An arginine on a strand of the target, a DUF3630 family protein from Stenotrophomonas, marks the site where CDR1 and CDR2 of a nanobody converge. All structures and binding outcomes here are computed, and none has been tested experimentally.

Target sequence: MLPPRVREFIRKVVEKTDTGELTWSVAYENDVISTKTDEFELIVRYDYDITTGNASYLLFYRNSADPVEYRFFADHDAEHDCALLRQLFDTVQSCSAQFPF

Starting nanobody: QVQLQESGGGLVQPGGSLRLSCAASGFTPNIFFMYWVRQAPEKGLEWVSTIVLDNGGTYYKESVKGRFTVSRDNAKNTLYLQMNSLKPEDAAQYYCATKDIKHGLIKREYRGQGTQVTVSS

Backbone model:
């Protein structure tokens, strides 16, 4: 389960992604998304292991003023955290889609 | 190099208990969680439990919640799985495993050779 301050940060990240304030790179066939600004870098990995059927989200956060990379884990049993992170992935994909209207 | 070695398997009666151990060595800074998987005859690998090394957070497959407890002894670099109230469906080869992940990229995956758990009446 994500710490409350991390969950709140991710909610703001979703909002800023939806408005276009944050832009994202997508890698490894949509399993990894990353965003980098002058202030921070955030990498989110969806880790689905087909051999075991386990799904989870891994977060890697670095503030530009700090050499330390912080790591967070959200297991699939953490329903609210997984829903939030799935929303983030969907929002990133929707920003890349070329809707006709 | 990362090495994982499981032990503590054996034969128990239904309702019995076993404690599995996984001796770990050679971890890199990019390894921050470990997990147990199991494989019964004619079945695929099945996730059982995960522990996050950074904060001690634990996660369990629904069918083992309340019966199994994953823990770690940092001083011995050893992962444990305490299995209580064992059922015939828990019989399997049990493996401990981890992944080396840097910046979201899986660099390597590691799994031990396993230890057998047999539950028979």
């Amino acid at each position: 389960m994500l710490p409350p301050r991390v969950r709140e940060f991710i909610r703001k990240v979703v909002e800023k992604t939806d408005t276009g304030e944050l832009t994202w790179s997508v890698a490894y066939e949509n399993d990894v998304i990353s965003t980098k600004t002058d202030e921070f870098e955030l990498i989110v990995r969806y880790d689905y292991d087909i051999t075991t059927g386990n799904a989870s989200y891994l977060l890697f956060y670095r503030n530009s003023a700090d050499p330390v990379e912080y790591r967070f884990f959200a297991d699939h049993d953490a329903e609210h955290d997984c829903a939030l992170l799935r929303q983030l992935f969907d929002t990133v994909q929707s920003c890349s889609a070329q809707f006709p209207f | 190099q990362v090495q994982l070695q499981e032990s503590g398997g054996g034969l128990v009666q239904p309702g019995g208990s076993l404690r599995l151990s996984c001796a770990a060595s050679g971890f890199t800074p990019n390894i921050f969680f470990m997990y147990w998987v199991r494989q019964a005859p004619e079945k695929g690998l099945e996730w059982v439990s995960t522990i996050v090394l950074d904060n001690g957070g634990t996660y369990y497959k629904e069918s083992v919640k309340g019966r199994f407890t994953v823990s770690r002894d940092n001083a011995k670099n050893t992962l444990y799985l305490q299995m209580n109230s064992l059922k015939p469906e828990d019989a399997a080869q049990y493996y401990c495993a981890t992944k080396d992940i840097k910046h979201g990229l899986i660099k390597r995956e590691y799994r031990g050779q396993g230890t057998q758990v047999t539950v028979s009446s």

Numbering is sequential along each chain rather than by an antibody scheme. The arginine, target R71, shares the site with hydrophobic strand residues I43, L58, F60 and F73 and charged R45 and D47. Each trial makes substitutions in the baseline, the best nanobody so far, and they carry forward only if the variant outranks it.

Trial 1 is P29->L + H103->F. The P29 backbone hydrogen-bonds to target R71, while H103 rests against target I43 and hydrogen-bonds to target E69. With these substitutions, the predicted interaction is severely undermined. No reliable pose emerges, possibly because phenylalanine cannot supply histidine's hydrogen bond.

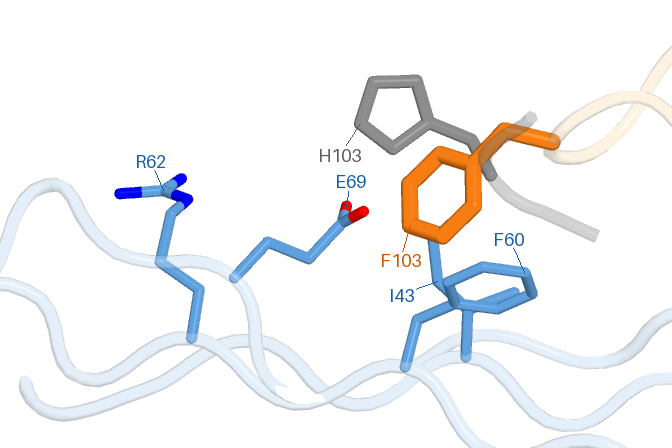
H103->F, with the old side chain in gray, the new in orange, and target I43, F60, R62 and E69 in blue. Here and below, any dashes link polar atoms that lie close in one sampled model; some don't hold up in repeat predictions, and the text doesn't count them.

Trial 2 is I31->F + D54->R + G104->L. I31 grazes target R71, D54 forms a salt bridge with it, and the G104 backbone hydrogen-bonds to target R45. Next to the baseline, the variant is predicted to bind far worse. Its placement is uncertain, but R54 would plausibly repel target R71.

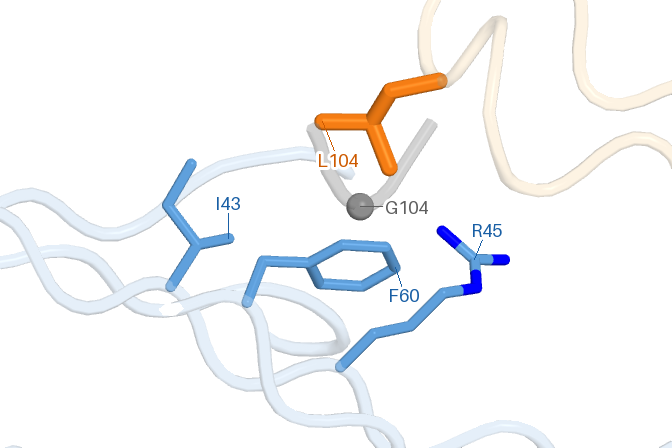
G104->L, superposed on the baseline pose, with target I43, R45 and F60.

Trial 3 concerns I31->F + F33->Q, where the original residues lightly brush target R71 and F73, respectively. The pair greatly hurts predicted binding. No dependable complex results, and such marginal contacts do not explain the loss.

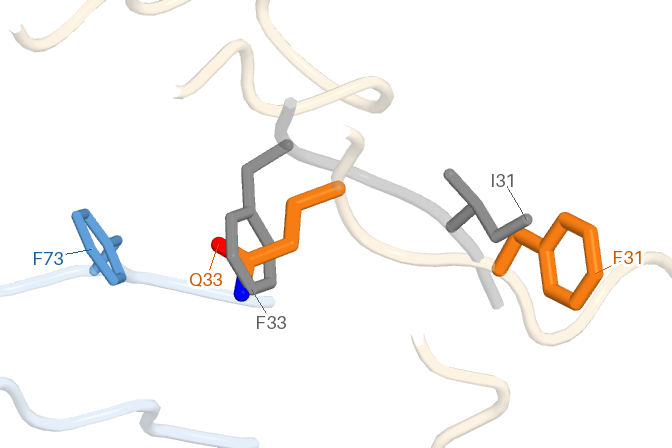
I31->F + F33->Q with target F73.

Trial 4 is Y59->Q + I101->L. Y59 lies against target F73 and D75, and I101 against target F60. Owing to the change, the modelled interaction is greatly weakened. The pose is unresolved; losing tyrosine's ring or altering the branching at 101 could each spoil the fit.

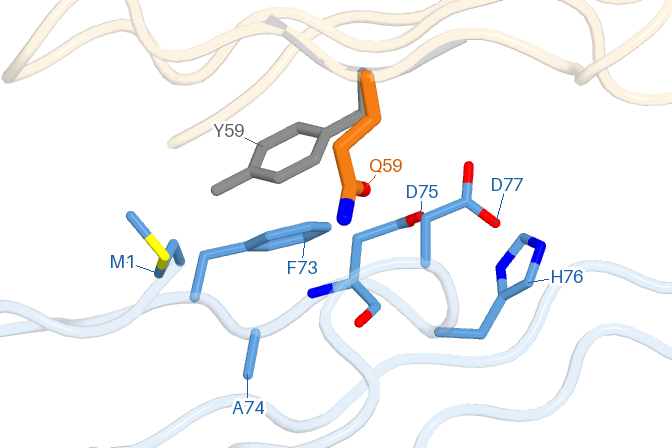
Y59->Q, superposed on the baseline pose, near target F73, D75 and H76.

Trial 5 is N30->S + H103->F + I106->S. Binder N30 skims target R71, H103 engages target I43 and E69, and I106 leans on target R45. Relative to the baseline, expected binding is far poorer. New contacts cannot be assigned, though serine probably covers less of target R45 than isoleucine does.

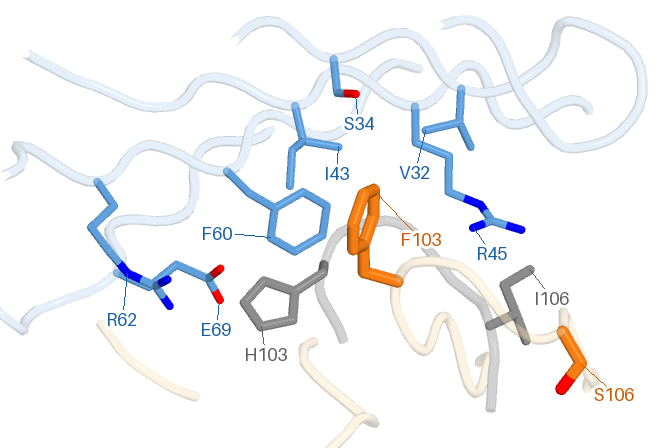
H103->F + I106->S with target I43, R45 and E69.

Trial 6 turns to Y59->R + H103->V, replacing the rings that meet target F73 and D75, and target I43 and E69, respectively. This sharply reduces predicted binding. No trustworthy pose is found, perhaps because aromatic packing and a hydrogen bond are removed together.

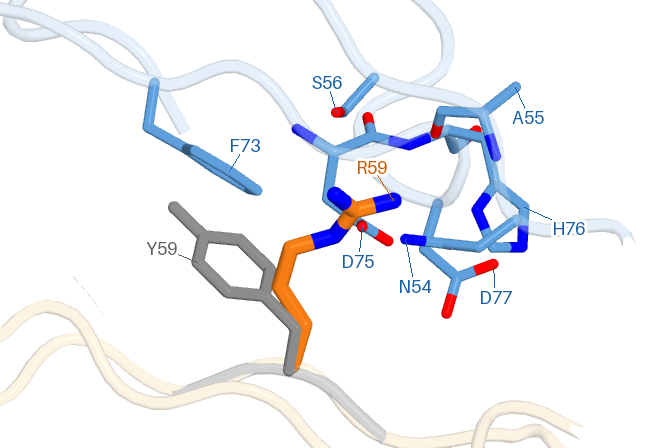
Y59->R, superposed on the baseline pose, near target F73, D75 and D77.

Trial 7 is I31->Y + Y59->E + G104->K. I31 borders target R71, Y59 covers target F73 and D75, and the G104 backbone bonds to target R45. The substitutions heavily undermine the computed interaction. The geometry is undetermined, but like charges may contribute: E59 near target D75, and K104 near target R45.

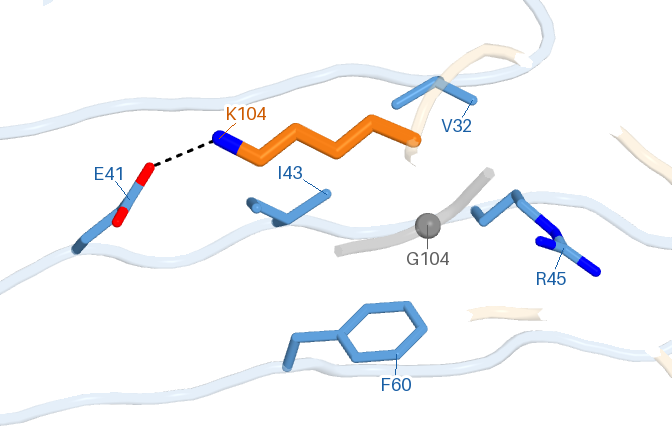
G104->K with target E41, I43 and R45.

Trial 8 is F32->A + L105->Y. F32 sits against target L58, F60 and R71, and L105 against target Y28. Compared with the baseline, the variant is predicted to bind much more weakly. It has no convincing pose, and alanine probably leaves a gap over the hydrophobic patch.

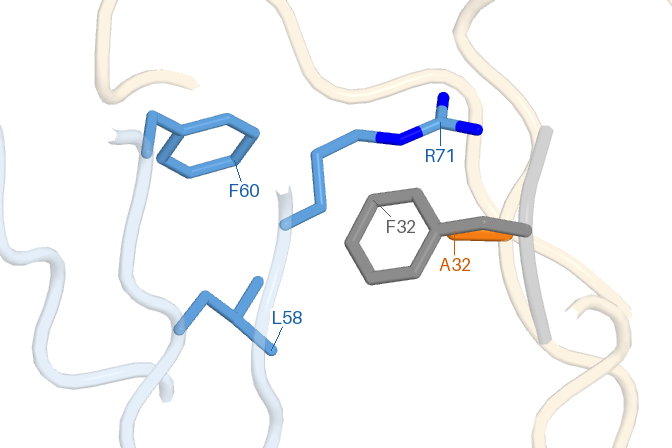
F32->A, superposed on the baseline pose, with target L58, F60 and R71.

Trial 9 considers I31->T + I101->L. I31 scarcely reaches target R71, whereas I101 presses on target F60. The pair badly impairs predicted binding and leaves the pose uncertain. I101->L also appears in trial 4, suggesting that leucine fits poorly, although it is never tested alone.

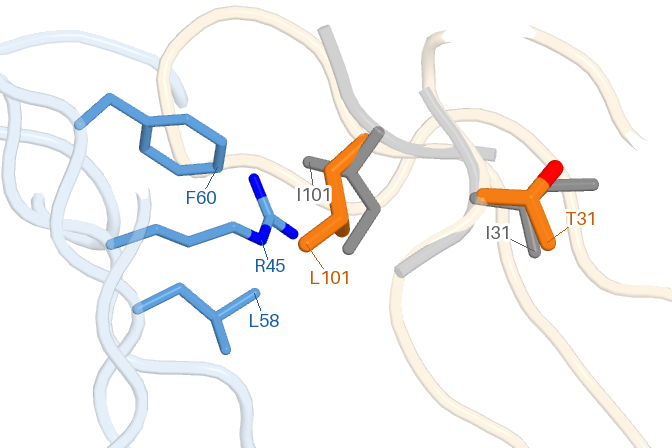
I31->T + I101->L, superposed on the baseline pose, with target R45, L58 and F60.

Trial 10 is F32->E + D54->W. F32 contacts target L58, F60 and R71, and D54 pairs with that same arginine. Due to these substitutions, the modelled interaction is drastically weakened. No clear arrangement emerges. Glutamate likely suits the nonpolar patch poorly, and tryptophan cannot form the salt bridge.

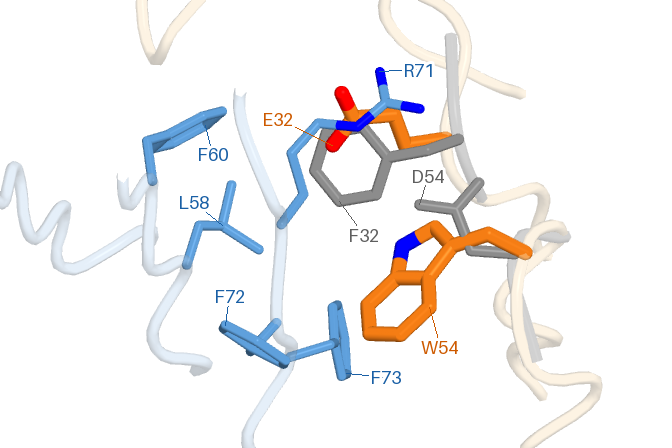
F32->E + D54->W, superposed on the baseline pose, with target L58, F60, R71 and F73.

Trial 11 is P29->Q + D54->Y + Y59->K. The P29 backbone and D54 side chain hold target R71, while Y59 meets target F73 and D75. Next to the baseline, still the starting design, predicted binding is worse. The pose is unreliable; loss of the acid at 54 or the ring at 59 may be responsible.

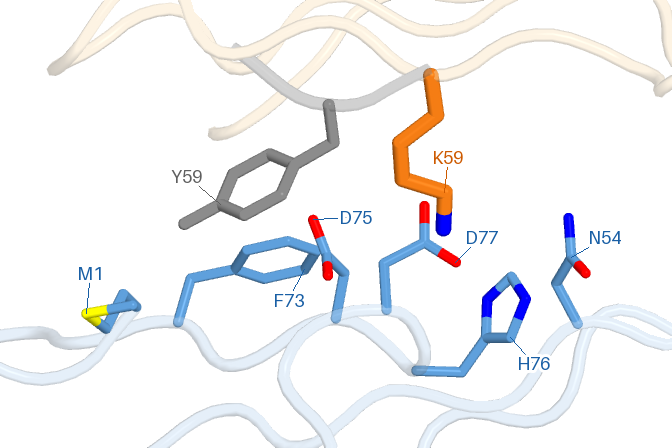
Y59->K with target M1, F73, D75 and D77.

Trial 12 examines F33->L + I101->V. F33 only grazes target F73, and I101 rests on target F60. The pair helps predicted binding, and the variant becomes the baseline. L33 now packs against target F73 and V101 against target L58 and F60, although framework V37 loses contact with target T52. The smaller hydrophobic side chains may let the loops seat more closely.

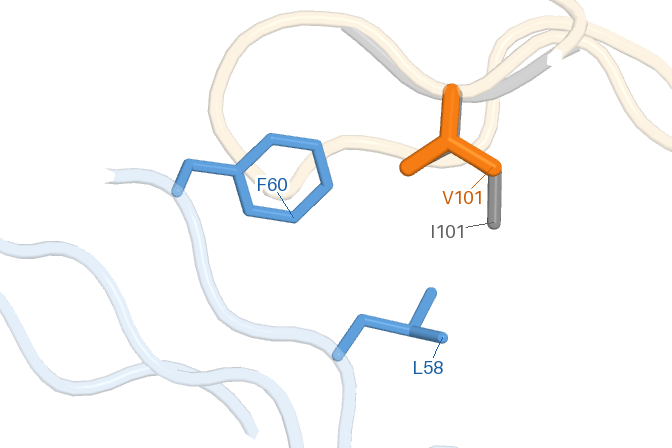
I101->V with target L58 and F60.

Trial 13 is H103->F + I106->S. In this baseline, H103 hydrogen-bonds to target E41 and E69 and touches target I43, while I106 lies along target R45. The change severely undermines the predicted interaction, with no credible pose. As in trial 5, a nonpolar ring beside acidic groups and reduced packing at 106 are plausible causes.

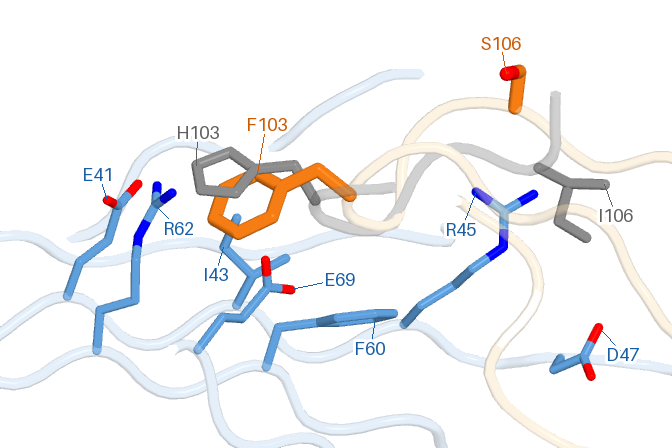
H103->F + I106->S with target E41, I43, R45 and E69.

Trial 14 is D54->I + Y59->R. D54 bridges to target R71; Y59 contacts target F73 and D75 and here hydrogen-bonds to the backbone of target M1. Against the baseline, the variant is expected to bind far worse. Its orientation is unresolved, and any attraction between R59 and target D75 apparently cannot offset what is removed.

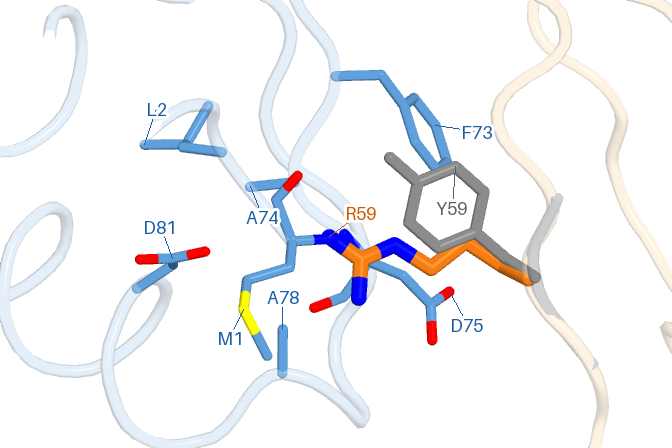
Y59->R, superposed on the baseline pose, with target M1, F73 and D75.

Trial 15 takes up V52->S + Y59->K + G104->N. V52 and Y59 both adjoin target F73, Y59 also meets target M1 and D75, and the G104 backbone bonds to target R45. The combination greatly harms predicted binding and yields no dependable pose. Target F73 probably loses nonpolar cover, and CDR3 may need glycine's compactness or flexibility.

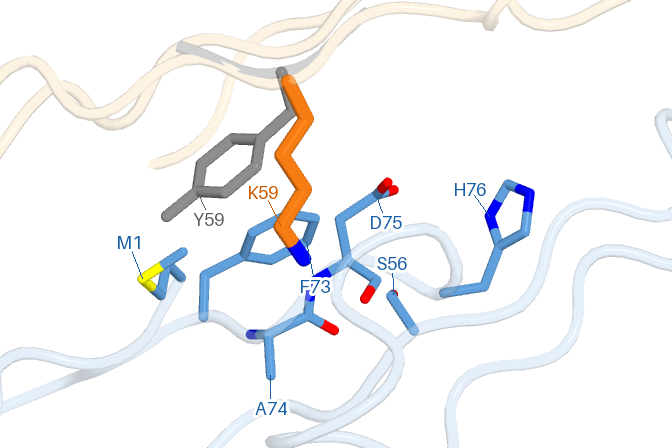
Y59->K, superposed on the baseline pose, with target M1, F73 and D75.

Trial 16 is P29->Q + V101->I + R108->K. The P29 backbone bonds to target R71, V101 touches target L58 and F60, and R108 has no persistent target partner. Together the substitutions reinforce the predicted interaction and are carried forward. Q29 keeps the backbone bond, I101 contacts target F60, and K108 remains unengaged. Elsewhere, L33 gains target L58 and V37 regains target T52, suggesting a small reseating that cannot be credited to any one substitution.

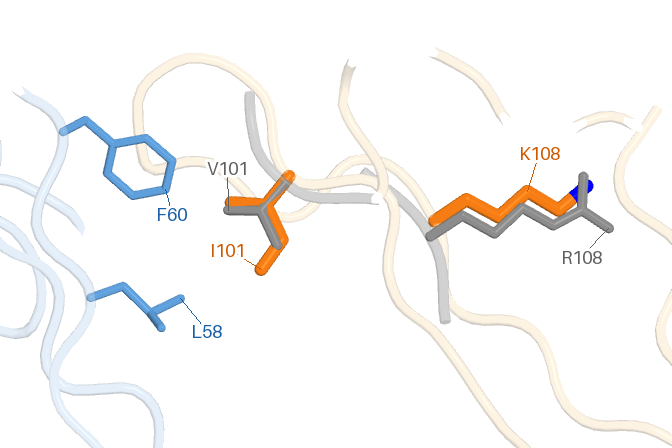
V101->I + R108->K with target L58 and F60.

Trial 17 is G57->D + L105->H. G57 makes no lasting contact with the target, and L105 lies against target Y28. Next to the baseline, the variant is predicted to bind better, and both substitutions are retained. H105 rests on target V32 instead, while D57 finds no stable target partner. These contacts do not clearly explain the gain.

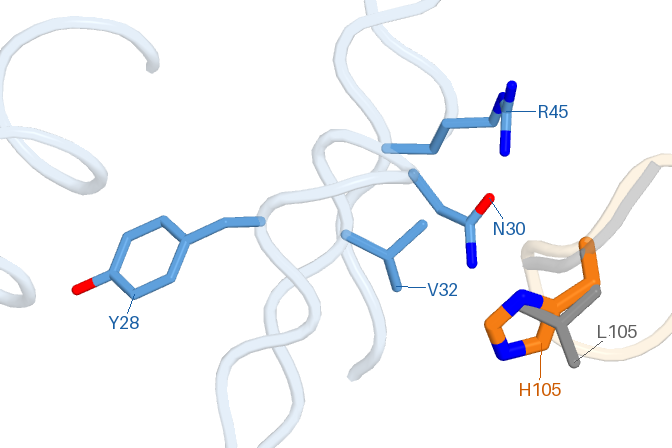
L105->H with target Y28, N30, V32 and R45.

The best design overall is that of trial 17, which differs from the start by P29->Q + F33->L + G57->D + L105->H + R108->K. It is predicted to bind far better than the start, with moderate confidence in the modelled interface.

Final nanobody: QVQLQESGGGLVQPGGSLRLSCAASGFTQNIFLMYWVRQAPEKGLEWVSTIVLDNGDTYYKESVKGRFTVSRDNAKNTLYLQMNSLKPEDAAQYYCATKDIKHGHIKKEYRGQGTQVTVSS

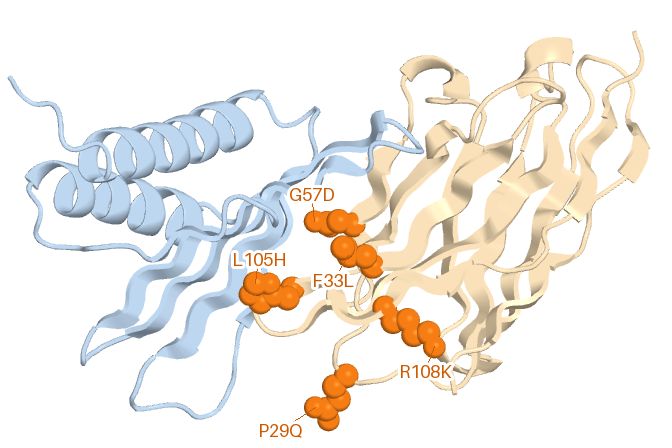
The final complex, with the target in pale blue, the nanobody in pale orange, and side chains that differ from the start as orange spheres.

The predictions favor a binder that covers target L58, F60 and F73 with hydrophobic side chains: aromatic F32 and Y59, aliphatic L33 and V52, and β-branched isoleucine or valine at 101. Around this patch, the favored designs keep complementary polar groups, with D54 facing target R71, H103 facing target E69, K99 facing target D47 and K65 facing target D77. The backbone at 29 bonds to target R71 with either proline or glutamine, while G104 and I106 hold target R45. Framework V37, L45 and W47 add packing but are never varied.

The predictions disfavor variants that remove the ring at 32 or 59, the acid at 54, the histidine at 103 or the glycine at 104, as well as those that replace I31 or carry Q33, L101 or S106. Because every trial combines substitutions, these preferences at individual positions remain inferences.